Interviewer: The target is a VRR-NUC domain-containing protein, possibly just one domain of it, with this sequence: MKETTLEKYLVKEITKLNGLCLKWVAPGTRGVPDRIIIMPEGKTYFVEMKQEKGKLHPLQKYVHRQFENRDHRVYVLWNKEQVNTFIRMVGGTFGD

The starting binder is a nanobody, numbered sequentially along its chain: EVQLVESGGGLVQAGGSLRLSCVASGINVRFYDLAWYRQPPGNERDWVATILDDATKYADSVKGRFTVSRDNAKNTLYLQMNSLEPEDTATYYCWDDYNRIWGQGTLVTVSS

Backbone model:
């Protein structure tokens, strides 16, 4: 599945859960995650979308480490199964 | 450099229990989806269990018998294996999906 198709699917499913799946930029800082996800009850997630055979660029890995150093995880989603798992986790149905 | 080192394998009788460990270095395990796979002799690697944040998921063949967990302070992933069967005989591997890295594996042999 192409990365853009997978990203559109994520946006649609997050919207169904009353969340916002926003594309964002940080001027002057390359390599930030593709999406910031704002869920009810004050929950925030950062997501990087990748085609299954793609690679994380070293700059992306560096930025992800900067997020981790401040206790913010970046979720990397490579395929639809992973997107579905993520959606179940943020919607409170993971493990069913 | 990211490394995963499995341990805790050995010979155990059917019906027994064993706990495997996967010690990580170069990553903080709390931020990553880590998984256990196993490779039976002469076969391909099969998925066993995954931990995502605090949620867990299991292959049908091990559900109810195996428990995956992690200890963030020790940077370690565990696989508690109960009610072991001869069909559980395999080399067990830890997998880091973010870095696409396998550990070296630990052998579990379940005798009847």
């Amino acid at each position: 599945m192409k990365e853009t198709t997978l990203e559109k699917y994520l946006v649609k499913e997050i919207t169904k859960l009353n969340g916002l799946c926003l594309k964002w930029v940080a001027p002057g800082t390359r390599g930030v995650p593709d999406r910031i996800i704002i869920m009810p009850e004050g929950k925030t997630y950062f997501v990087e979308m990748k085609q299954e055979k793609g690679k994380l660029h070293p700059l992306q890995k560096y930025v992800h480490r900067q997020f981790e150093n401040r206790d913010h995880r970046v979720y990397v989603l490579w395929n639809k199964e992973q997107v579905n798992t993520f959606i179940r986790m943020v919607g409170g149905t993971f493990g069913d | 450099e990211v490394q995963l080192v499995e341990s805790g394998g050995g010979l155990v009788q059917a019906g027994g229990s064993l706990r495997l460990s996967c010690v990580a270095s170069g990553i903080n395990v709390r931020f990553y989806d880590l998984a256990w796979y196993r490779q039976p002799p002469g076969n391909e690697r099969d998925w066993v269990a995954t931990i995502l944040d605090d949620a867990t998921k299991y292959a049908d063949s091990v559900k109810g018998r195996f428990t995956v967990s992690r200890d963030n302070a020790k940077n370690t992933l565990y696989l508690q294996m109960n009610s072991l069967e001869p069909e559980d005989t395999a080399t067990y591997y830890c997998w880091d999906d973010y870095n696409r890295i396998w550990g070296q594996g630990t052998l579990v042999t379940v005798s009847s």

What does the site look like?

Designer: It combines helix residues such as His64, Glu68, Gln82 and Met89, the strand residues Tyr75 and Val76, and loop residues including Asp71, Arg73, Trp78 and Phe94. All structures and binding outcomes here are computed, and none has been checked by experiment. The starting nanobody has no reliable placement on the target. Each trial is compared with the incumbent, the best design so far.

Interviewer: Trial 1 makes R30I in the binder's CDR1 and D97E in CDR3. What happens?

Designer: Predicted binding is weaker. One mutation removes a positive charge and the other lengthens an acid, but neither design docks convincingly, so contacts cannot explain the loss.

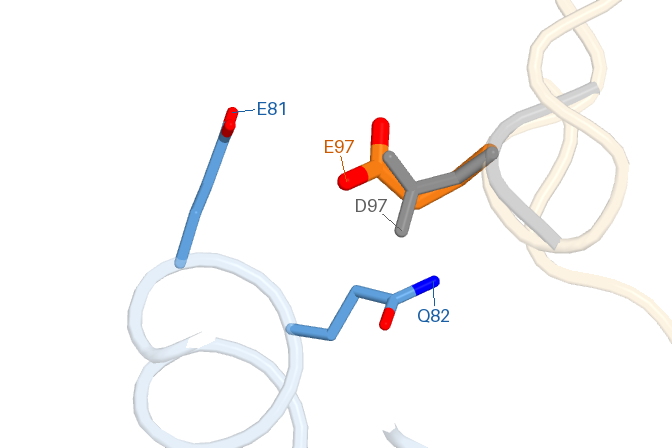
D97E near target Glu81 and Gln82, binders superposed, with the old side chain gray, the new one orange and target residues blue. Throughout, dashed lines are the polar contacts of just the one model drawn; the text counts only contacts that most of the models share.

Interviewer: And I27M with R30N, both in CDR1?

Designer: The pair is predicted to impair binding. Methionine is more flexible than isoleucine and asparagine drops arginine's charge, but the binding mode remains unresolved.

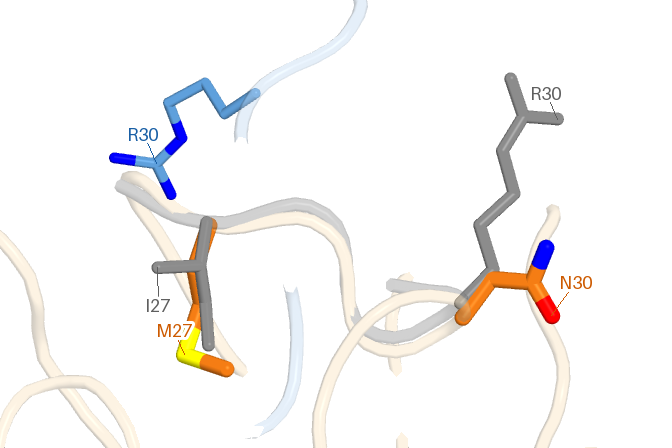
Binder mutations I27M and R30N, binders superposed, with the target's own Arg30.

Interviewer: What about F31L in CDR1 with Y98H in CDR3?

Designer: Predicted binding is reduced. Both side chains shrink, though without a trustworthy pose I cannot say which matters.

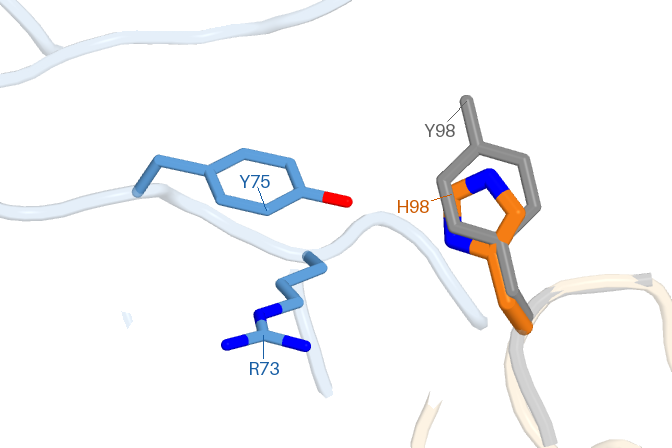
Y98H with target Arg73 and Tyr75, binders superposed.

Interviewer: Trial 4 combines L52Y in CDR2 with R100T in CDR3.

Designer: That gives weaker predicted binding. CDR2 gains a ring and CDR3 loses a long, charged side chain, with no dependable contacts to interpret.

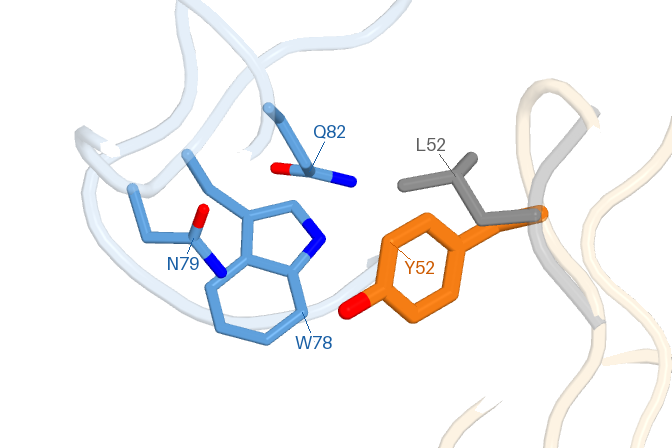
L52Y with target Trp78, Asn79 and Gln82, binders superposed.

Interviewer: How does K57V in CDR2 fare with Y98L?

Designer: Predicted binding is reduced. Aliphatic side chains replace a charge and an aromatic ring, and the nanobody's position stays uncertain.

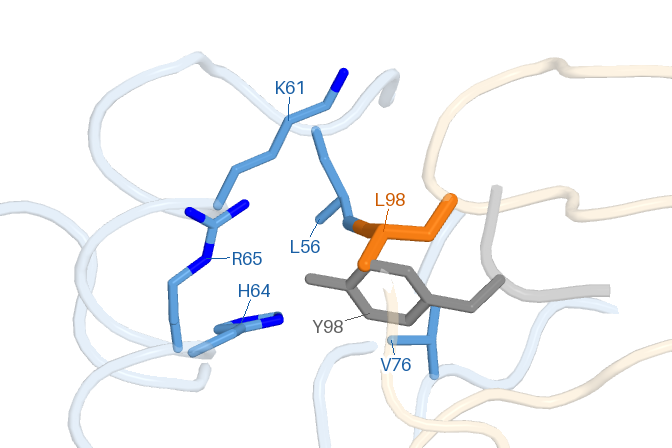
Y98L among target Leu56, Lys61, His64, Arg65 and Val76.

Interviewer: And Y32F alone, in CDR1?

Designer: It is predicted to impair binding. Only a hydroxyl is removed, and the structures are too uncertain to show why that matters. The starting design remains the incumbent.

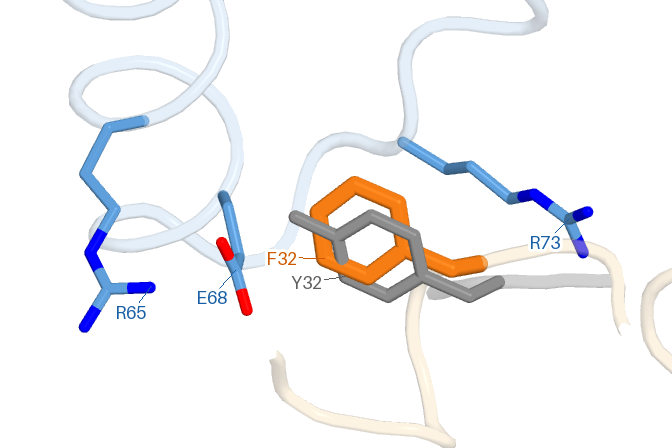
Y32F near target Arg65, Glu68 and Arg73.

Interviewer: Trial 7 pairs F31Y with Y32H.

Designer: Predicted binding is stronger, and both mutations are carried forward. A credible pose appears, with binder Tyr31 lying against target Glu68, Asp71 and Arg73. It hydrogen-bonds to Asp71 and, through backbone, to Arg73, while binder His32 only grazes Glu68 and Arg73. A hydroxyl-bearing ring plausibly suits this charged patch, but the trial does not separate the two mutations.

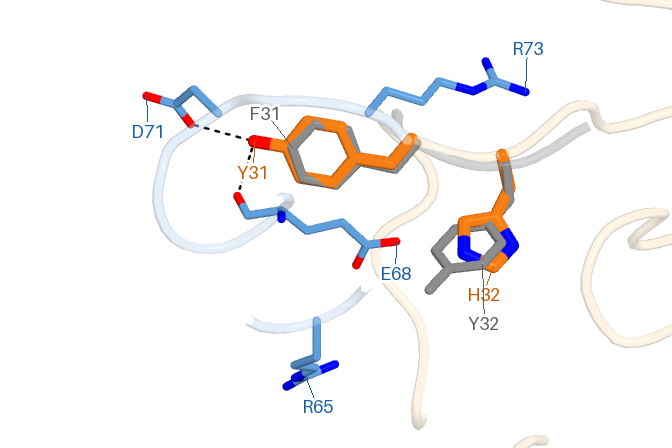
F31Y and Y32H with target Arg65, Glu68, Asp71 and Arg73.

Interviewer: What does Y98N do to that design?

Designer: It weakens predicted binding. In the incumbent, binder Tyr98 rests against target Leu56, His64 and Val76 and hydrogen-bonds to His64. With asparagine, the pose becomes unreliable. Asparagine can still form hydrogen bonds, so I infer that the ring's reach and surface matter.

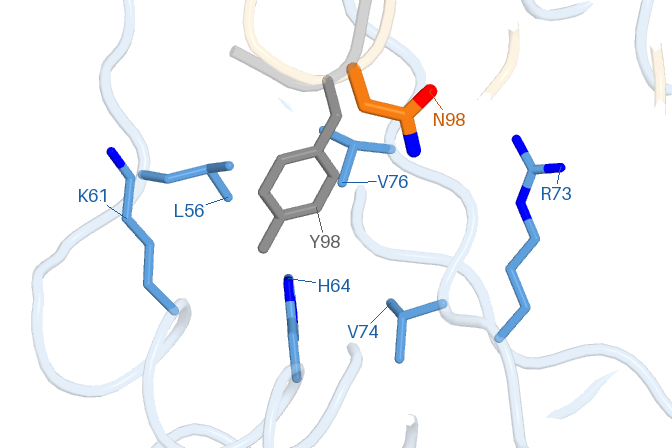
Y98N on the earlier pose, with target Leu56, Lys61, His64 and Val76.

Interviewer: And L52E?

Designer: Predicted binding is much weaker. Binder Leu52 nestles against target Met89 and Phe94, whereas the glutamate variant has no clear placement. Putting a carboxylate against those nonpolar side chains probably costs hydration with no compensating partner.

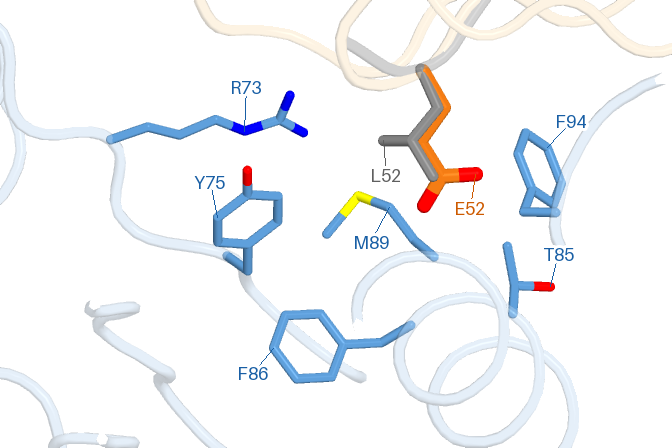
L52E on the earlier pose, with target Tyr75, Thr85, Met89 and Phe94.

Interviewer: Trial 10 makes D97E and R100Y in CDR3.

Designer: Together they are predicted to impair binding severely. Binder Asp97 hydrogen-bonds to target Gln82, and Arg100 lies along target Trp78, a useful kind of neighbor for arginine's flat, charged group. The variant loses the defined pose, and either mutation could be responsible.

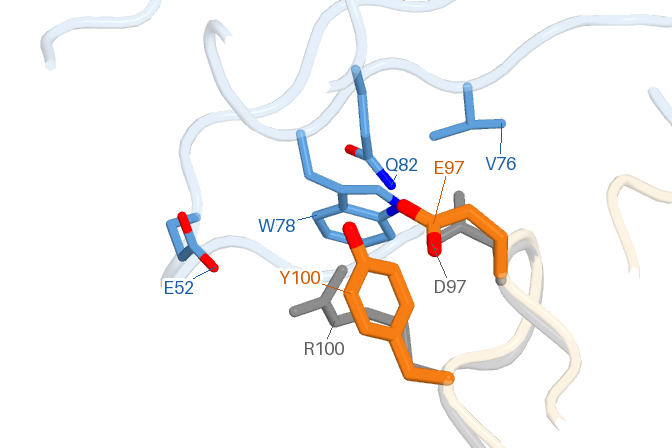
D97E and R100Y on the earlier pose, with target Glu52, Val76, Trp78 and Gln82.

Interviewer: What about two serines in CDR1, R30S and H32S?

Designer: Predicted binding is greatly reduced. Binder Arg30 only brushes target Asp71 and Arg73, and His32 is similarly marginal, yet the serine variant fails to dock convincingly. Such light contacts do not explain so large a loss.

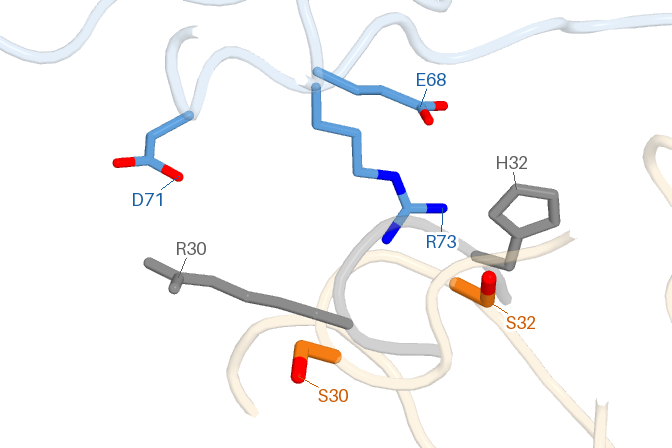
R30S and H32S on the earlier pose, with target Glu68, Asp71 and Arg73.

Interviewer: And R30P with Y98M?

Designer: Predicted binding falls sharply, and the pose becomes uncertain. Proline constrains the CDR1 backbone, while methionine lacks the ring and hydroxyl that binder Tyr98 offers target His64. That fits the Y98N result, but the proline may contribute too.

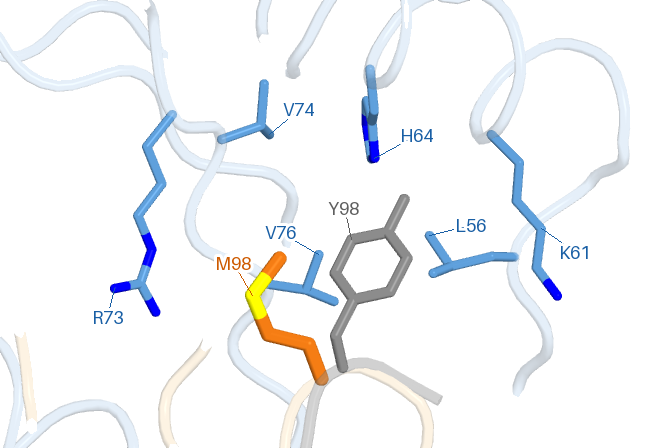
Y98M on the earlier pose, with target Leu56, Lys61, His64 and Val76.

Interviewer: Trial 13 is Y31N alone.

Designer: Predicted binding is weaker. Binder Tyr31's contacts with target Glu68, Asp71 and Arg73 give way to an unresolved interface. This isolates position 31 and suggests that a short polar group cannot replace tyrosine's combination of packing and hydrogen bonding.

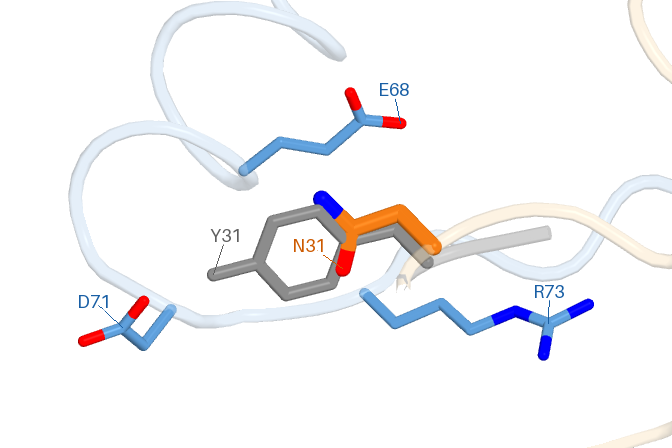
Y31N with target Glu68, Asp71 and Arg73.

Interviewer: How about D97Y?

Designer: Predicted binding is essentially unchanged, so the incumbent stays. Binder Asp97's hydrogen bond to target Gln82 is exchanged for packing against Gln82 and a backbone hydrogen bond to Trp78. Elsewhere, binder Leu52 and Ala55 leave target Phe94, while Leu52 gains Thr85 and the framework's Lys63 reaches target Asp96. The gains and losses seem to cancel.

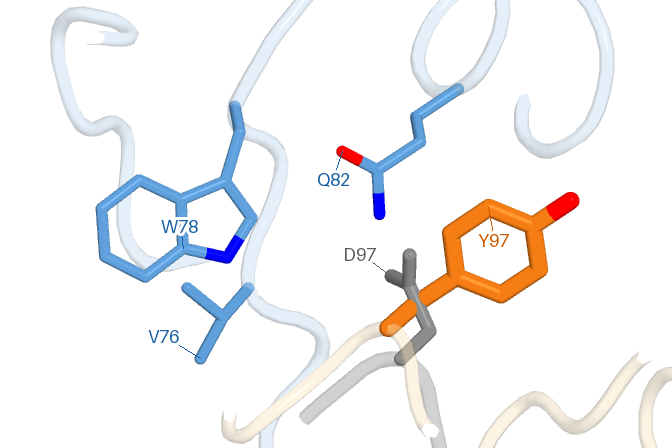
D97Y with target Val76, Trp78 and Gln82.

Interviewer: And L52I?

Designer: It is predicted to improve binding and joins the incumbent. Binder Ile52 keeps leucine's contact with target Phe94 but loses Met89, and Tyr31 loses its packing against target Asp71. Those losses do not explain a gain. Isoleucine's branching may suit the local backbone while keeping the position nonpolar, but that is conjecture.

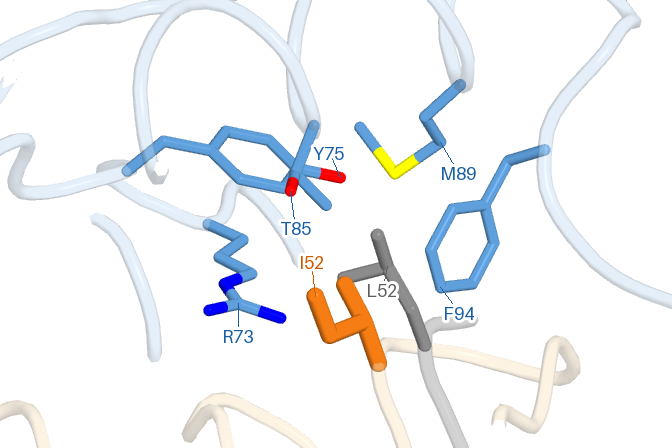
L52I with target Tyr75, Thr85, Met89 and Phe94.

Interviewer: Trial 16 combines T56F in CDR2 with Y98N.

Designer: Predicted binding is reduced. Binder Thr56 skims target Phe94, Gly95 and Asp96, but phenylalanine finds no consistent partner. Binder Asn98 keeps only Val76, giving up tyrosine's contacts with Leu56, Lys61 and His64, and neighboring Asn99 loses its hydrogen bond to target Lys61. CDR1 gains contacts with target Arg65, Glu68 and Asp71, apparently too little to compensate.

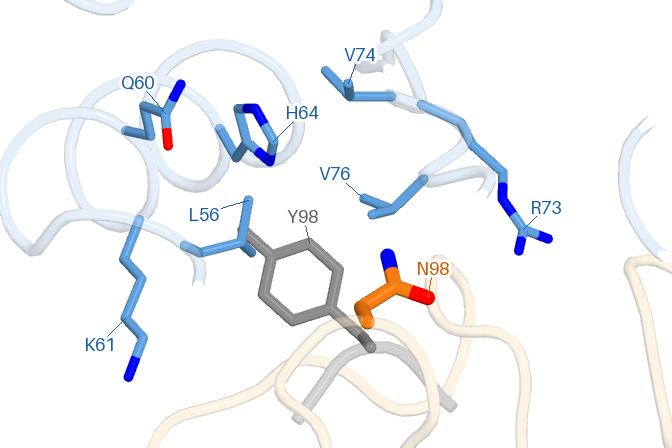
Y98N with target Leu56, Lys61, His64 and Val76.

Interviewer: What happens with Y31R and D97V?

Designer: Predicted binding is far weaker, with no dependable pose. In this incumbent, binder Tyr31 hydrogen-bonds to target Asp71 and the backbone of Glu68, while Asp97 hydrogen-bonds to Trp78 and Gln82. Arginine might complement the acids but would also approach target Arg73, and valine's side chain cannot hydrogen-bond. Their effects cannot be separated.

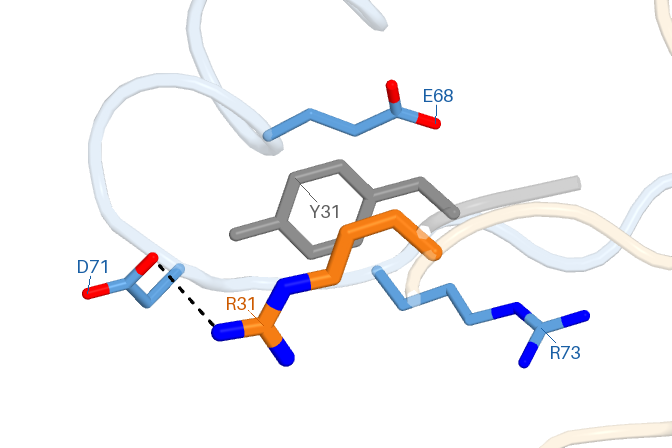
Y31R with target Glu68, Asp71 and Arg73.

Interviewer: And D33S in CDR1 with D54V in CDR2?

Designer: Predicted binding is improved, and both are kept. Binder Asp33's salt bridge to target Arg73 disappears, with serine making no lasting contact. Asp54 has no regular partner, whereas Val54 settles against target Met89 and Phe94. Binder Ile52 and Lys57 leave Phe94, Ile52 now meets Tyr75 and Gln82, and Arg30 gains a backbone hydrogen bond to Arg73. Covering the nonpolar patch with valine plausibly outweighs the lost salt bridge, though neither mutation is tested alone.

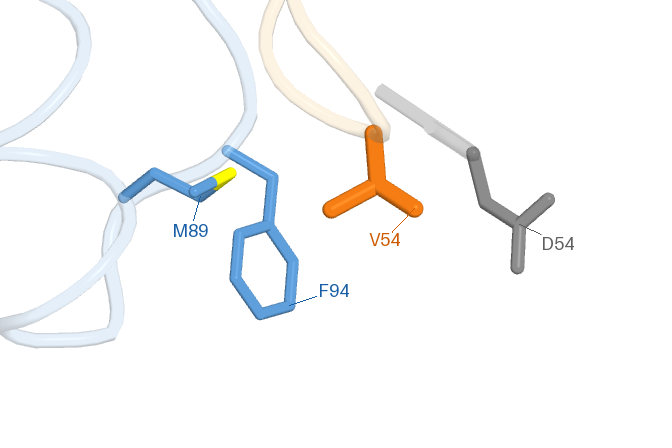
D54V with target Met89 and Phe94.

Interviewer: Trial 19 swaps basic residues, with R30K and K57R.

Designer: Predicted binding is stronger, making this the incumbent. Binder Lys30 retains the backbone hydrogen bond to target Arg73 and adds a salt bridge to Asp71. Lys57 contacts target Glu81 and Asp96 but sits near the like-charged Arg88. Its replacement, Arg57, forms a salt bridge with Glu81 and lies against Thr85 and Asp96, while binder Tyr58 loses its packing against Asp96. Better charge pairing probably explains the gain, but the credit belongs to the pair.

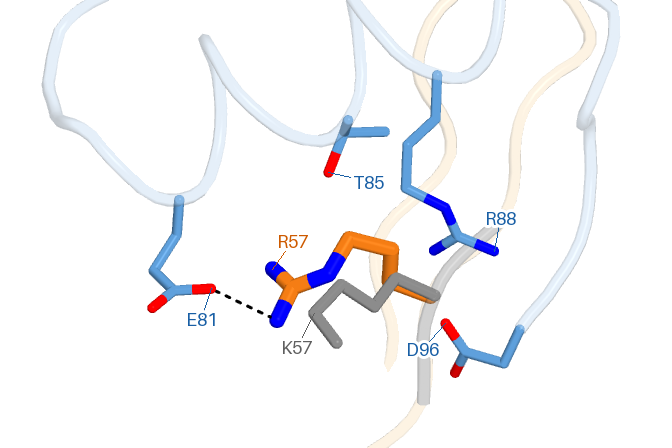
K57R with target Glu81, Thr85, Arg88 and Asp96.

Interviewer: Which design is best overall?

Designer: The one from trial 19, carrying R30K, F31Y, Y32H, D33S, L52I, D54V and K57R. Its predicted binding is far stronger than the starting design's, although the modelled interface is only moderately certain.

Its sequence is: EVQLVESGGGLVQAGGSLRLSCVASGINVKYHSLAWYRQPPGNERDWVATIIDVATRYADSVKGRFTVSRDNAKNTLYLQMNSLEPEDTATYYCWDDYNRIWGQGTLVTVSS

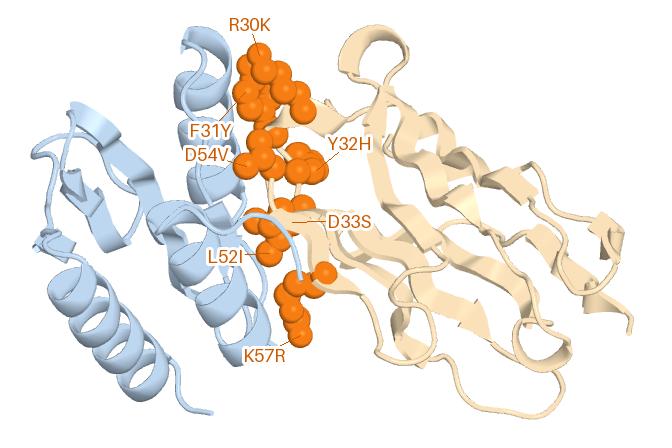
The final complex, with the target pale blue, the binder pale orange and side chains that differ from the start as orange spheres.

Interviewer: So what does this target want from a binder?

Designer: The predictions favor tyrosines at binder positions 31 and 98, offering both packing and hydrogen bonds. Tyr31 serves target Glu68, Asp71 and Arg73, while Tyr98 serves Leu56, Lys61, His64 and Val76.

In CDR2 they favor compact nonpolar side chains, with Ile52 against target Tyr75, Gln82 and Thr85, and Val54 and Ala55 against Met89 and Phe94. Basic residues at binder positions 30 and 57 pair with target Asp71 and Glu81. In CDR3, Asp97 and Arg100 engage target Trp78, although position 97 also tolerates tyrosine.

The clearest things to avoid are an acid at position 52 and shrinking either key tyrosine to asparagine. Serines at both 30 and 32, or changing Asp97 and Arg100 together to glutamate and tyrosine, also fare poorly. Overall, the predictions favor keeping both tyrosines, covering the Met89 and Phe94 patch, and placing positive charges where they can reach the target's acids.